# Side-chain replacements in an antibody against a Brevundimonas oxidoreductase

The target is an oxidoreductase from Brevundimonas sp.

Target sequence: MGRYRLQLHDGPASPVVTETLDVSADGDALDLARIVLLSTSNYTHAEVYRGPALIGALERDSYSRS

Starting antibody Fv, with heavy (HC) and light (LC) chains each numbered sequentially: VH: QVQLQQSGAELMKPGASVKISCKATGYTYIVDYIEWVKQRPGHGLEWIGEILLFLGLPNYNEKFKGKATFTADTSSNTAYMQLSSLTSEDSAVYYCARQNSRNGNETYYWGQGTSVTVSS VL: DIKMTQSPSSMYASLGERVTITCKASQDIDDELSWFQQKPGKSPKTLIYRASNLADGVPSRFSGSGSGQDYSLTISSLEYEDMGIYYCLQHFELPLTFGSGTKLEIK

The predicted pose of the binder on its target:
């Protein structure tokens, strides 16, 4: 079972936190990344990599409203 | 400073079950896997499996399915491994370990080990 | 499962000697390999992460090299405190698998 890299951040210029995801398929990695992103308010963006390849990118479904 | 603190040694009878703990201190990450490793005298190191503390999601080495069961308590940052139906083959030192994956320092940090002895 | 073939299984070396321990993976593991030292009665201690990076607090006489399937741990000048058992670990995919260990003794 391959290992994926999850990068979490609050925008392209923000500091990035990197985590490892242990799942068997690209879709499972994206599903887990979505759960992680939605389980905290600290980050708005997640990217999932397999080695150097970007598997997908996620954004928190949130709106800034006045 | 010790980052993983394991429960104390256990002397068990065949057929019993034992639950050992691994408390993680000083970390704040959402995603953190606790690895479980078995070491029998003269037998090197075997990976039992891992658990994602945040979600309680386990991955088992196929060799240990049915023997080991992982759980986690996120409120105390504690992982547990239960070993069932103990035999003399389960007598070992059991380690928990955690890989720091932040910022390129991917060092494994190890608990102090928990000795389990099954009297036959 | 990725098999890690570690050699030698044991060795004797003299103080000040250069020591090399090898691990061969059954497939390319993209440098996802760590080296550990275990002294009697102690937990394993990380020496090298990602094949070639020296862990904090580890003496500079230790170094890691290799790529693909072939990896080595080198002690440039053996010291008495280096006695123990050495293990490699691949963490490229699950299950995580260790080499069988190398027992290093001073003669």
């Amino acid at each position: 079972m391959g290992r994926y890299r999850l990068q979490l951040h609050d925008g392209p210029a923000s500091p990035v936190v990197t985590e490892t995801l242990d799942v068997s398929a690209d879709g499972d990695a994206l599903d887990l990344a979505r759960i992680v992103l939605l389980s905290t308010s600290n980050y708005t963006h997640a990217e999932v990599y397999r080695g150097p390849a970007l598997i997908g990118a996620l954004e928190r479904d949130s709106y800034s409203r006045s | 400073q010790v980052q993983l603190q394991q429960s104390g040694a256990e002397l068990m009878k065949p057929g019993a079950s034992v639950k050992i703990s691994c408390k993680a201190t000083g970390y704040t990450y959402i995603v953190d896997y606790i690895e479980w490793v078995k070491q029998r005298p003269g037998h090197g190191l075997e990976w039992i499996g891992e658990i994602l503390l945040f979600l309680g999601l386990p991955n088992y080495n196929e060799k240990f399915k049915g023997k080991a069961t992982f759980t986690a308590d996120t409120s105390s940052n504690t992982a547990y491994m239960q070993l069932s139906s103990l035999t003399s083959e389960d007598s070992a030192v059991y380690y928990c370990a955690r890989q720091n994956s932040r910022n390129g320092n991917e060092t494994y940090y190890w608990g102090q080990g928990t000795s389990v002895t099954v009297s036959s | 499962d990725i098999k890690m073939t570690q050699s030698p299984s044991s060795m004797y070396a003299s103080l000040g000697e250069r020591v090399t321990i090898t691990c061969k993976a059954s497939q390319d593991i993209d440098d996802e390999l760590s080296w550990f030292q275990q002294k009697p009665g102690k937990s394993p201690k990380t020496l090298i992460y990602r094949a070639s990076n020296l862990a904090d607090g580890v003496p500079s006489r230790f170094s890691g090299s290799g790529s693909g399937q072939d990896y080595s741990l080198t002690i440039s000048s053996l010291e008495y405190e280096d006695m123990g058992i050495y293990y490699c670990l691949q963490h490229f995919e699950l299950p995580l698998t260790f080499g069988s260990g190398t027992k290093l003794e001073i003669k």

All structures and outcomes here are computed predictions, not laboratory measurements.

## HC Tyr29Ser, HC Leu52Arg and LC Phe92Tyr

These replacements are predicted to impair binding severely, and the starting design remains the incumbent. Originally, HC Leu52 rests against the target's helical Leu32, while HC Tyr29 and LC Phe92 only graze the target. Arginine may suit that hydrophobic spot poorly, but the mutant has no reliable pose to confirm this.

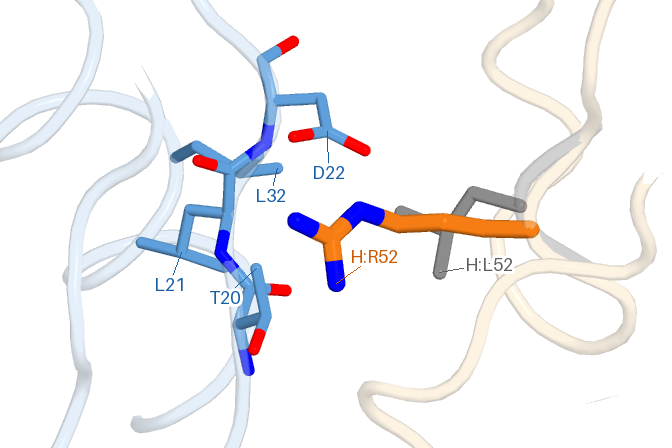
HC Leu52Arg overlaid on the earlier pose near target Leu32 and Asp22, with the old side chain gray, the new one orange and target residues blue. The close-ups each come from a single predicted structure, whose polar contacts are dashed; the discussion ignores those that don't recur across predictions.

## HC Phe54His, HC Leu55Phe and LC Leu94Tyr

This mutant is predicted to impair binding and cannot be placed with confidence. In the incumbent, HC Phe54 and HC Leu55 meet target Ser39 and Ile35 on the helix, while LC Leu94 lies against target Met1 and Asp22. Added polarity or bulk could disturb either patch.

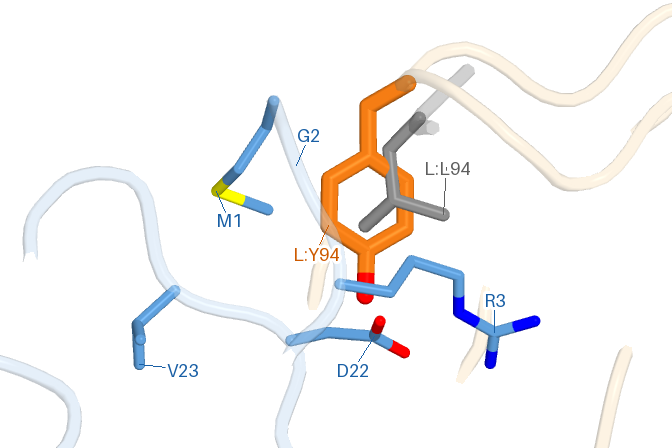
LC Leu94Tyr overlaid on the earlier pose near target Met1, Arg3 and Asp22.

## HC Tyr108Phe, LC Phe92Tyr and LC Leu94Asn

Predicted binding falls sharply, and no dependable pose emerges. Both original aromatic residues merely brush target Arg3, whereas LC Leu94 packs against the target and shares a backbone hydrogen bond with its Met1. Losing leucine's nonpolar surface is a plausible cause, though the other replacements may contribute.

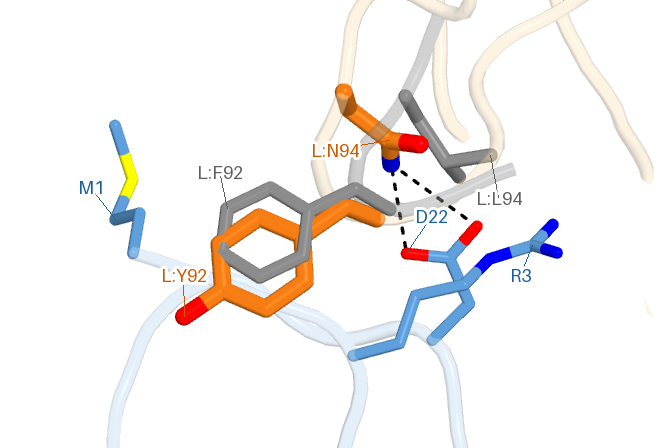
LC Leu94Asn and LC Phe92Tyr near target Met1, Arg3 and Asp22.

## HC Tyr33Leu

Leucine at HC position 33 is predicted to impair binding greatly. The tyrosine lies against target Asp22 and hydrogen-bonds to its backbone. Leucine has neither the ring nor the hydroxyl, and the mutant's placement becomes uncertain, suggesting that this tyrosine anchors the antibody to the strand.

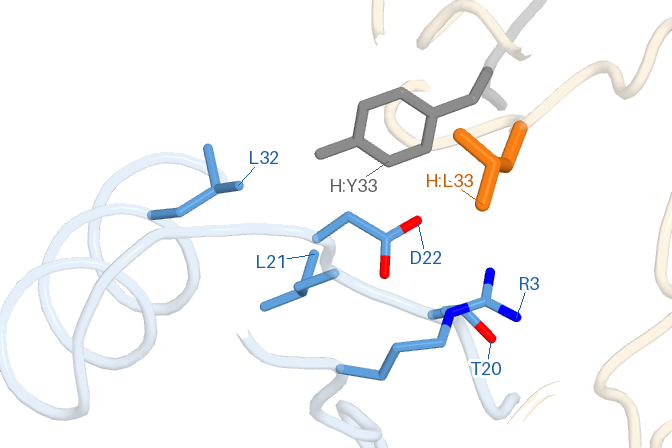
HC Tyr33Leu near target Thr20, Leu21 and Asp22.

## HC Ser101Gly, LC His91Gly and LC Glu93Ala

Together these replacements are predicted to improve binding, and the mutant becomes the incumbent. HC Gly101 gives up serine's hydrogen bond to target Thr18, while LC Gly91 keeps a backbone bond to target Arg3. LC Ala93 still skims that arginine, and LC Leu94 gains packing against it but loses its bond to target Met1. These contacts do not readily explain the gain.

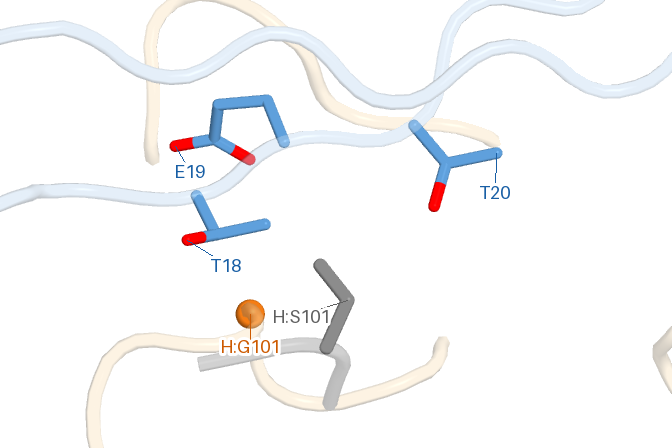
HC Ser101Gly near target Thr18, Glu19 and Thr20.

## LC Ala93Glu

Restoring glutamate is predicted to improve binding further, giving a new incumbent that keeps both glycines. LC Glu93 only lightly touches the target's Met1, Gly2 and Arg3, but neighboring LC Leu94 recovers its backbone bond with target Met1. Glutamate may help position the loop, outweighing the loss of heavy-chain packing on target Ser39 and Met1.

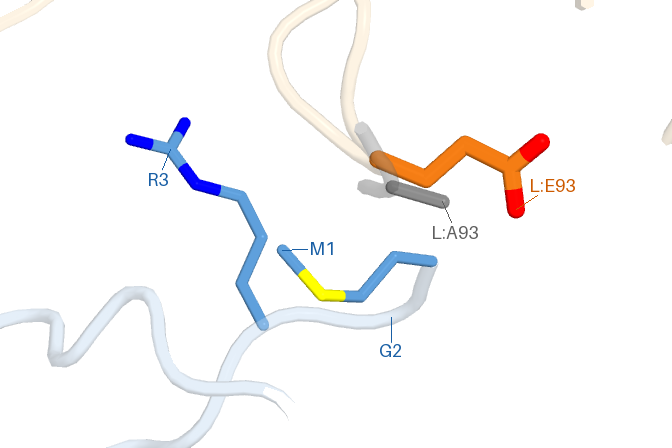
LC Ala93Glu near target Met1, Gly2 and Arg3.

## HC Tyr33Asn and HC Asn103Ser

The pair is predicted to impair binding markedly. HC Asn33 hydrogen-bonds to target Thr20 instead of Asp22, and HC Ser103 contacts target Val16 instead of Val17 and Thr18. Despite new polar contacts elsewhere, packing on target Leu21, Leu32 and Ile35 disappears. As with leucine, a smaller residue seems unable to stand in for HC Tyr33, although the second replacement clouds the attribution.

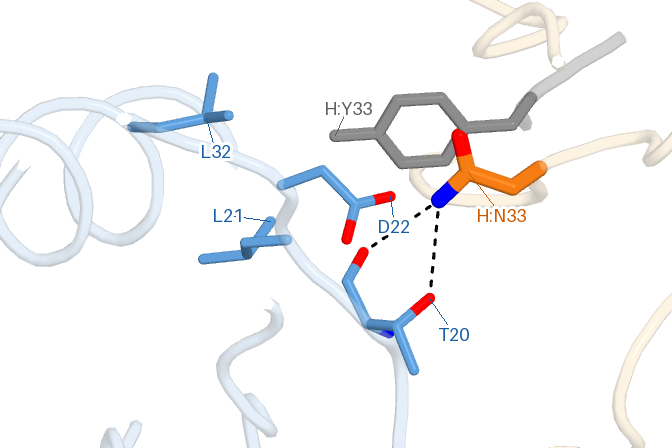
HC Tyr33Asn near target Thr20, Leu21 and Asp22.

## HC Tyr29Ser and LC Gly91His

A large loss of binding is predicted for this mutant. HC Ser29 hydrogen-bonds to target Glu19, which tyrosine only grazed, but LC His91 loses glycine's backbone bond to target Arg3. Packing on target Leu21, Leu32 and Ile35 again vanishes. New polar contacts apparently cannot make up for that hydrophobic surface.

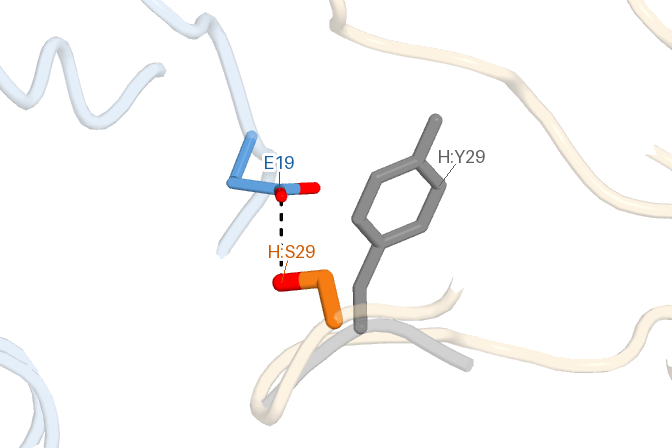
HC Tyr29Ser near target Glu19.

## HC Leu53Ile and LC Asp30Tyr

This pair is predicted to improve binding and is carried forward in the new incumbent. LC Tyr30 reaches target Pro52, where aspartate had no stable contact; aromatic rings often pack well against proline. HC position 53 makes no lasting contact before or after, so tyrosine is the likelier contributor.

Elsewhere, HC Glu35 gains a salt bridge with target Arg3 while approaching the like-charged Asp22, and HC Gly101 pairs with the backbone of target Thr18. HC Leu55 leaves target Ile35, and HC Asn59 and LC Gly91 lose their hydrogen bonds to the target.

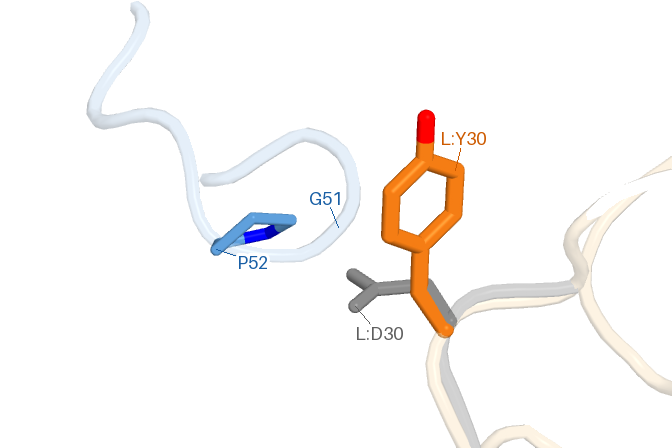
LC Asp30Tyr near target Gly51 and Pro52, with the earlier binder overlaid on the new pose.

## HC Tyr27Gln, LC Phe92Leu and LC Leu94Gln

The combination is predicted to impair binding badly. HC position 27 has no persistent contact in either form. LC Leu92 and LC Gln94 preserve backbone bonds with target Arg3 and Met1, but the former loses its contacts with target Arg50 and the latter its packing on target Met1 and Asp22. Backbone pairing alone seems insufficient here.

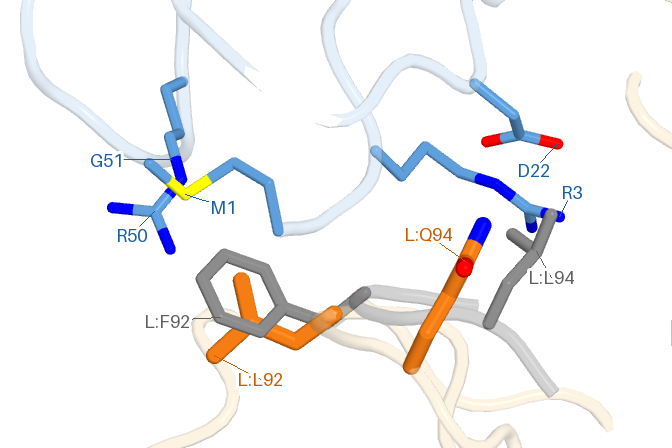
LC Leu94Gln and LC Phe92Leu near target Met1, Arg3, Asp22 and Arg50.

## HC Ile30Arg, LC Gly91Ala and LC Phe92Leu

These replacements are predicted to impair binding. This time LC Leu92 keeps phenylalanine's contacts, and LC Ala91, like glycine, only brushes target Arg3. HC Arg30 stays against target Val36 but trades packing on Ser39 and Thr40 for hydrogen bonds to Ser39 and Glu19. The helix may prefer a compact hydrophobic partner, though no replacement is tested alone.

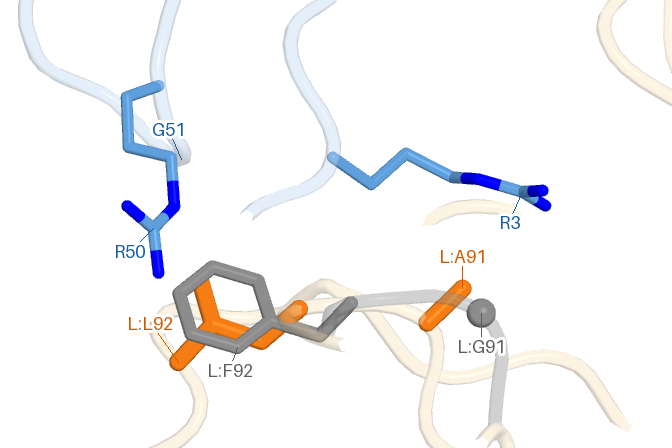
LC Phe92Leu and LC Gly91Ala near target Arg3, Arg50 and Gly51.

## HC Gly101Ser

Returning to serine leaves predicted binding essentially unchanged, so glycine stays. Serine bonds to the backbone of target Thr18 through its side chain rather than its main chain, and packs against target Thr18 and Glu19. This neutrality hints that the earlier gain from the glycines owed more to LC position 91.

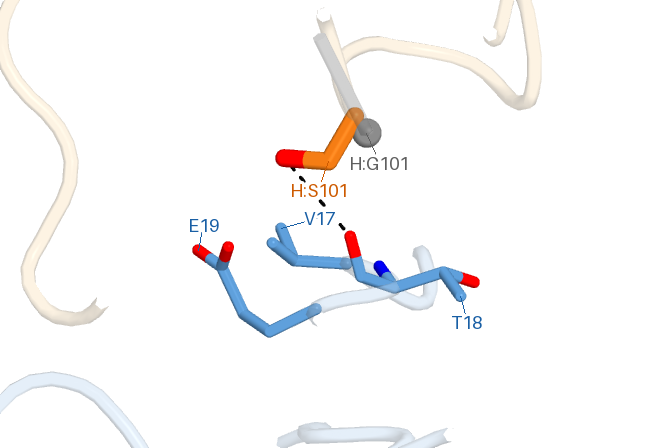
HC Gly101Ser near target Val17, Thr18 and Glu19.

## HC Thr28Ser

Serine at HC position 28 makes no appreciable difference to predicted binding, and the incumbent stands. Neither residue holds a contact with the target, so removing a methyl group probably leaves the interface undisturbed.

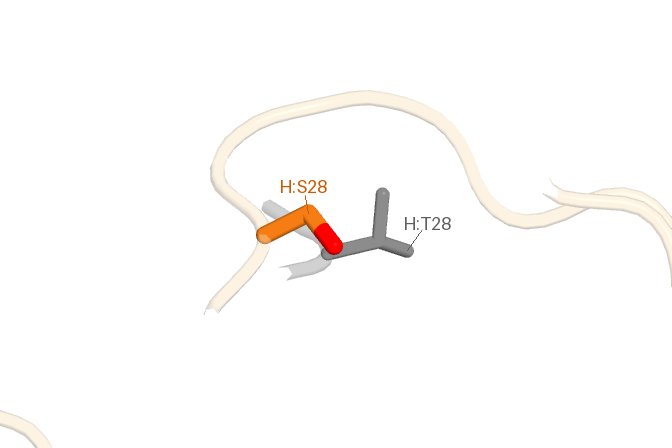
HC Thr28Ser, with no target residue near enough to draw.

## HC Asp32Asn, LC Tyr30Asp and LC Gly91His

This mutant is predicted to impair binding. HC position 32 remains without a stable contact, and LC Asp30 gives up the packing on target Pro52. LC His91 gains a backbone bond to target Arg3, but HC Glu35 and HC Tyr108 lose their hold on that arginine. The result fits a preference for LC Tyr30 and LC Gly91 without separating their effects.

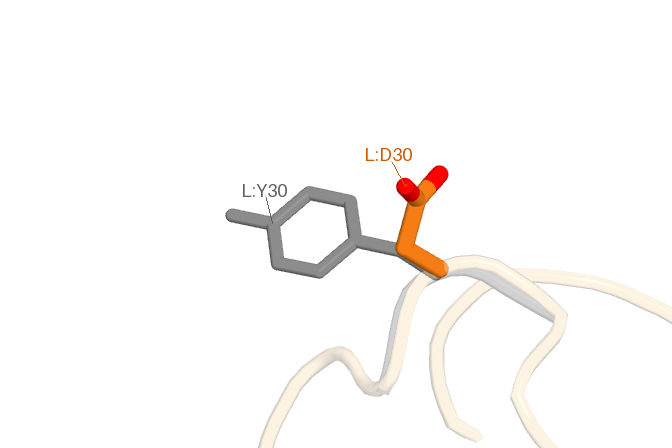
LC Tyr30Asp, with the earlier binder overlaid on the new pose and no target residue near enough to draw.

## HC Val31His and LC Glu32Trp

Binding is predicted to suffer heavily, and the mutant finds no convincing pose. In the incumbent, HC Val31 nestles among target Glu19, Leu21 and Val36, where strand meets helix, and LC Glu32 forms a salt bridge with target Arg5. Histidine may crowd the first site, while tryptophan removes the charge at the second.

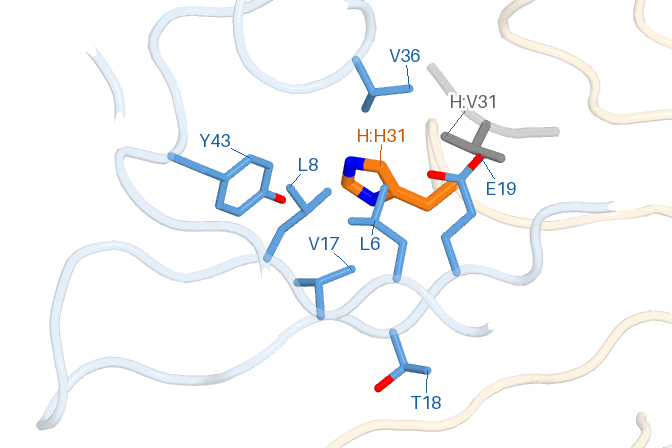
HC Val31His near target Val17, Glu19, Val36 and Tyr43.

## HC Gly101Thr

With threonine here, predicted binding is about the same, and the incumbent is retained. Its side chain hydrogen-bonds to target Glu19 and the backbone of Thr18, replacing glycine's main-chain bond, while HC Arg102 gains a salt bridge with target Glu19. Such exchanges may bring little net benefit because polar groups must shed water to form them.

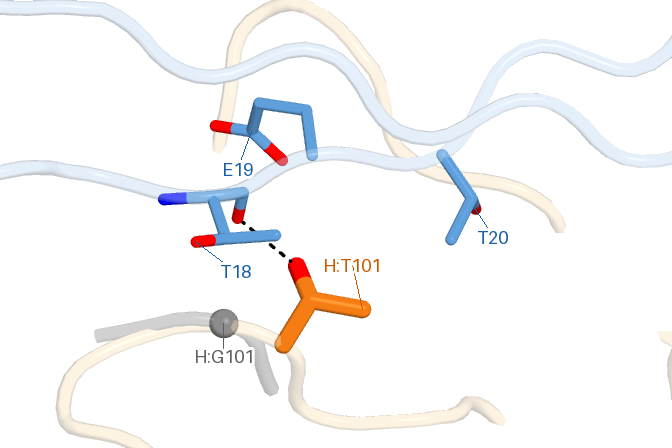
HC Gly101Thr near target Thr18, Glu19 and Thr20.

## The final design and what the target favors

The best design carries HC Leu53Ile, HC Ser101Gly, LC Asp30Tyr and LC His91Gly. It is predicted to bind far better than the starting antibody, with a moderately confident interface.

Final sequence: VH: QVQLQQSGAELMKPGASVKISCKATGYTYIVDYIEWVKQRPGHGLEWIGEILIFLGLPNYNEKFKGKATFTADTSSNTAYMQLSSLTSEDSAVYYCARQNGRNGNETYYWGQGTSVTVSS VL: DIKMTQSPSSMYASLGERVTITCKASQDIYDELSWFQQKPGKSPKTLIYRASNLADGVPSRFSGSGSGQDYSLTISSLEYEDMGIYYCLQGFELPLTFGSGTKLEIK

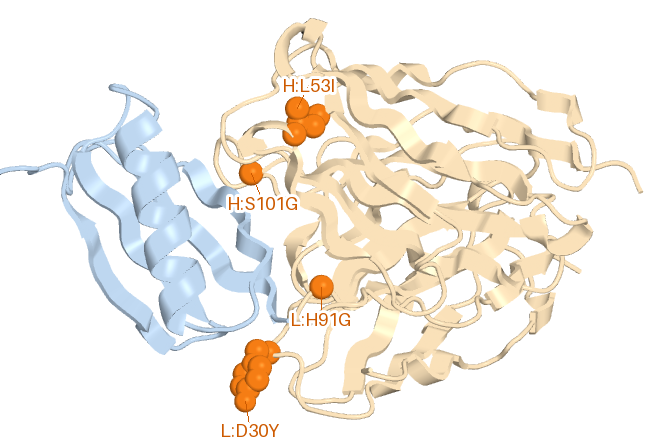
The final complex, with the target pale blue, the binder pale orange and side chains that differ from the start as orange spheres.

The predictions favor tyrosine at HC position 33, packing on target Leu21 and Asp22 and bonding to the latter's backbone. They also favor compact hydrophobic residues: HC Ile30 and HC Val31 around target Val36, and LC Leu94 against target Met1 and Asp22. LC Tyr30 covers target Pro52, and LC Phe92 lies against target Arg50 while pairing with the backbone of Arg3.

Acidic partners appear to suit the target's other arginines, with HC Glu35 and HC Glu50 meeting Arg3, and HC Glu106 and LC Glu32 meeting Arg5. Glycine is favored at LC position 91 and glutamate over alanine at LC position 93, while HC position 101 accepts glycine, serine or threonine.

Although most of this evidence comes from combined replacements, the predictions argue against shrinking HC Tyr33, placing polar or bulky residues at the hydrophobic contacts, and trading packing for extra hydrogen bonds.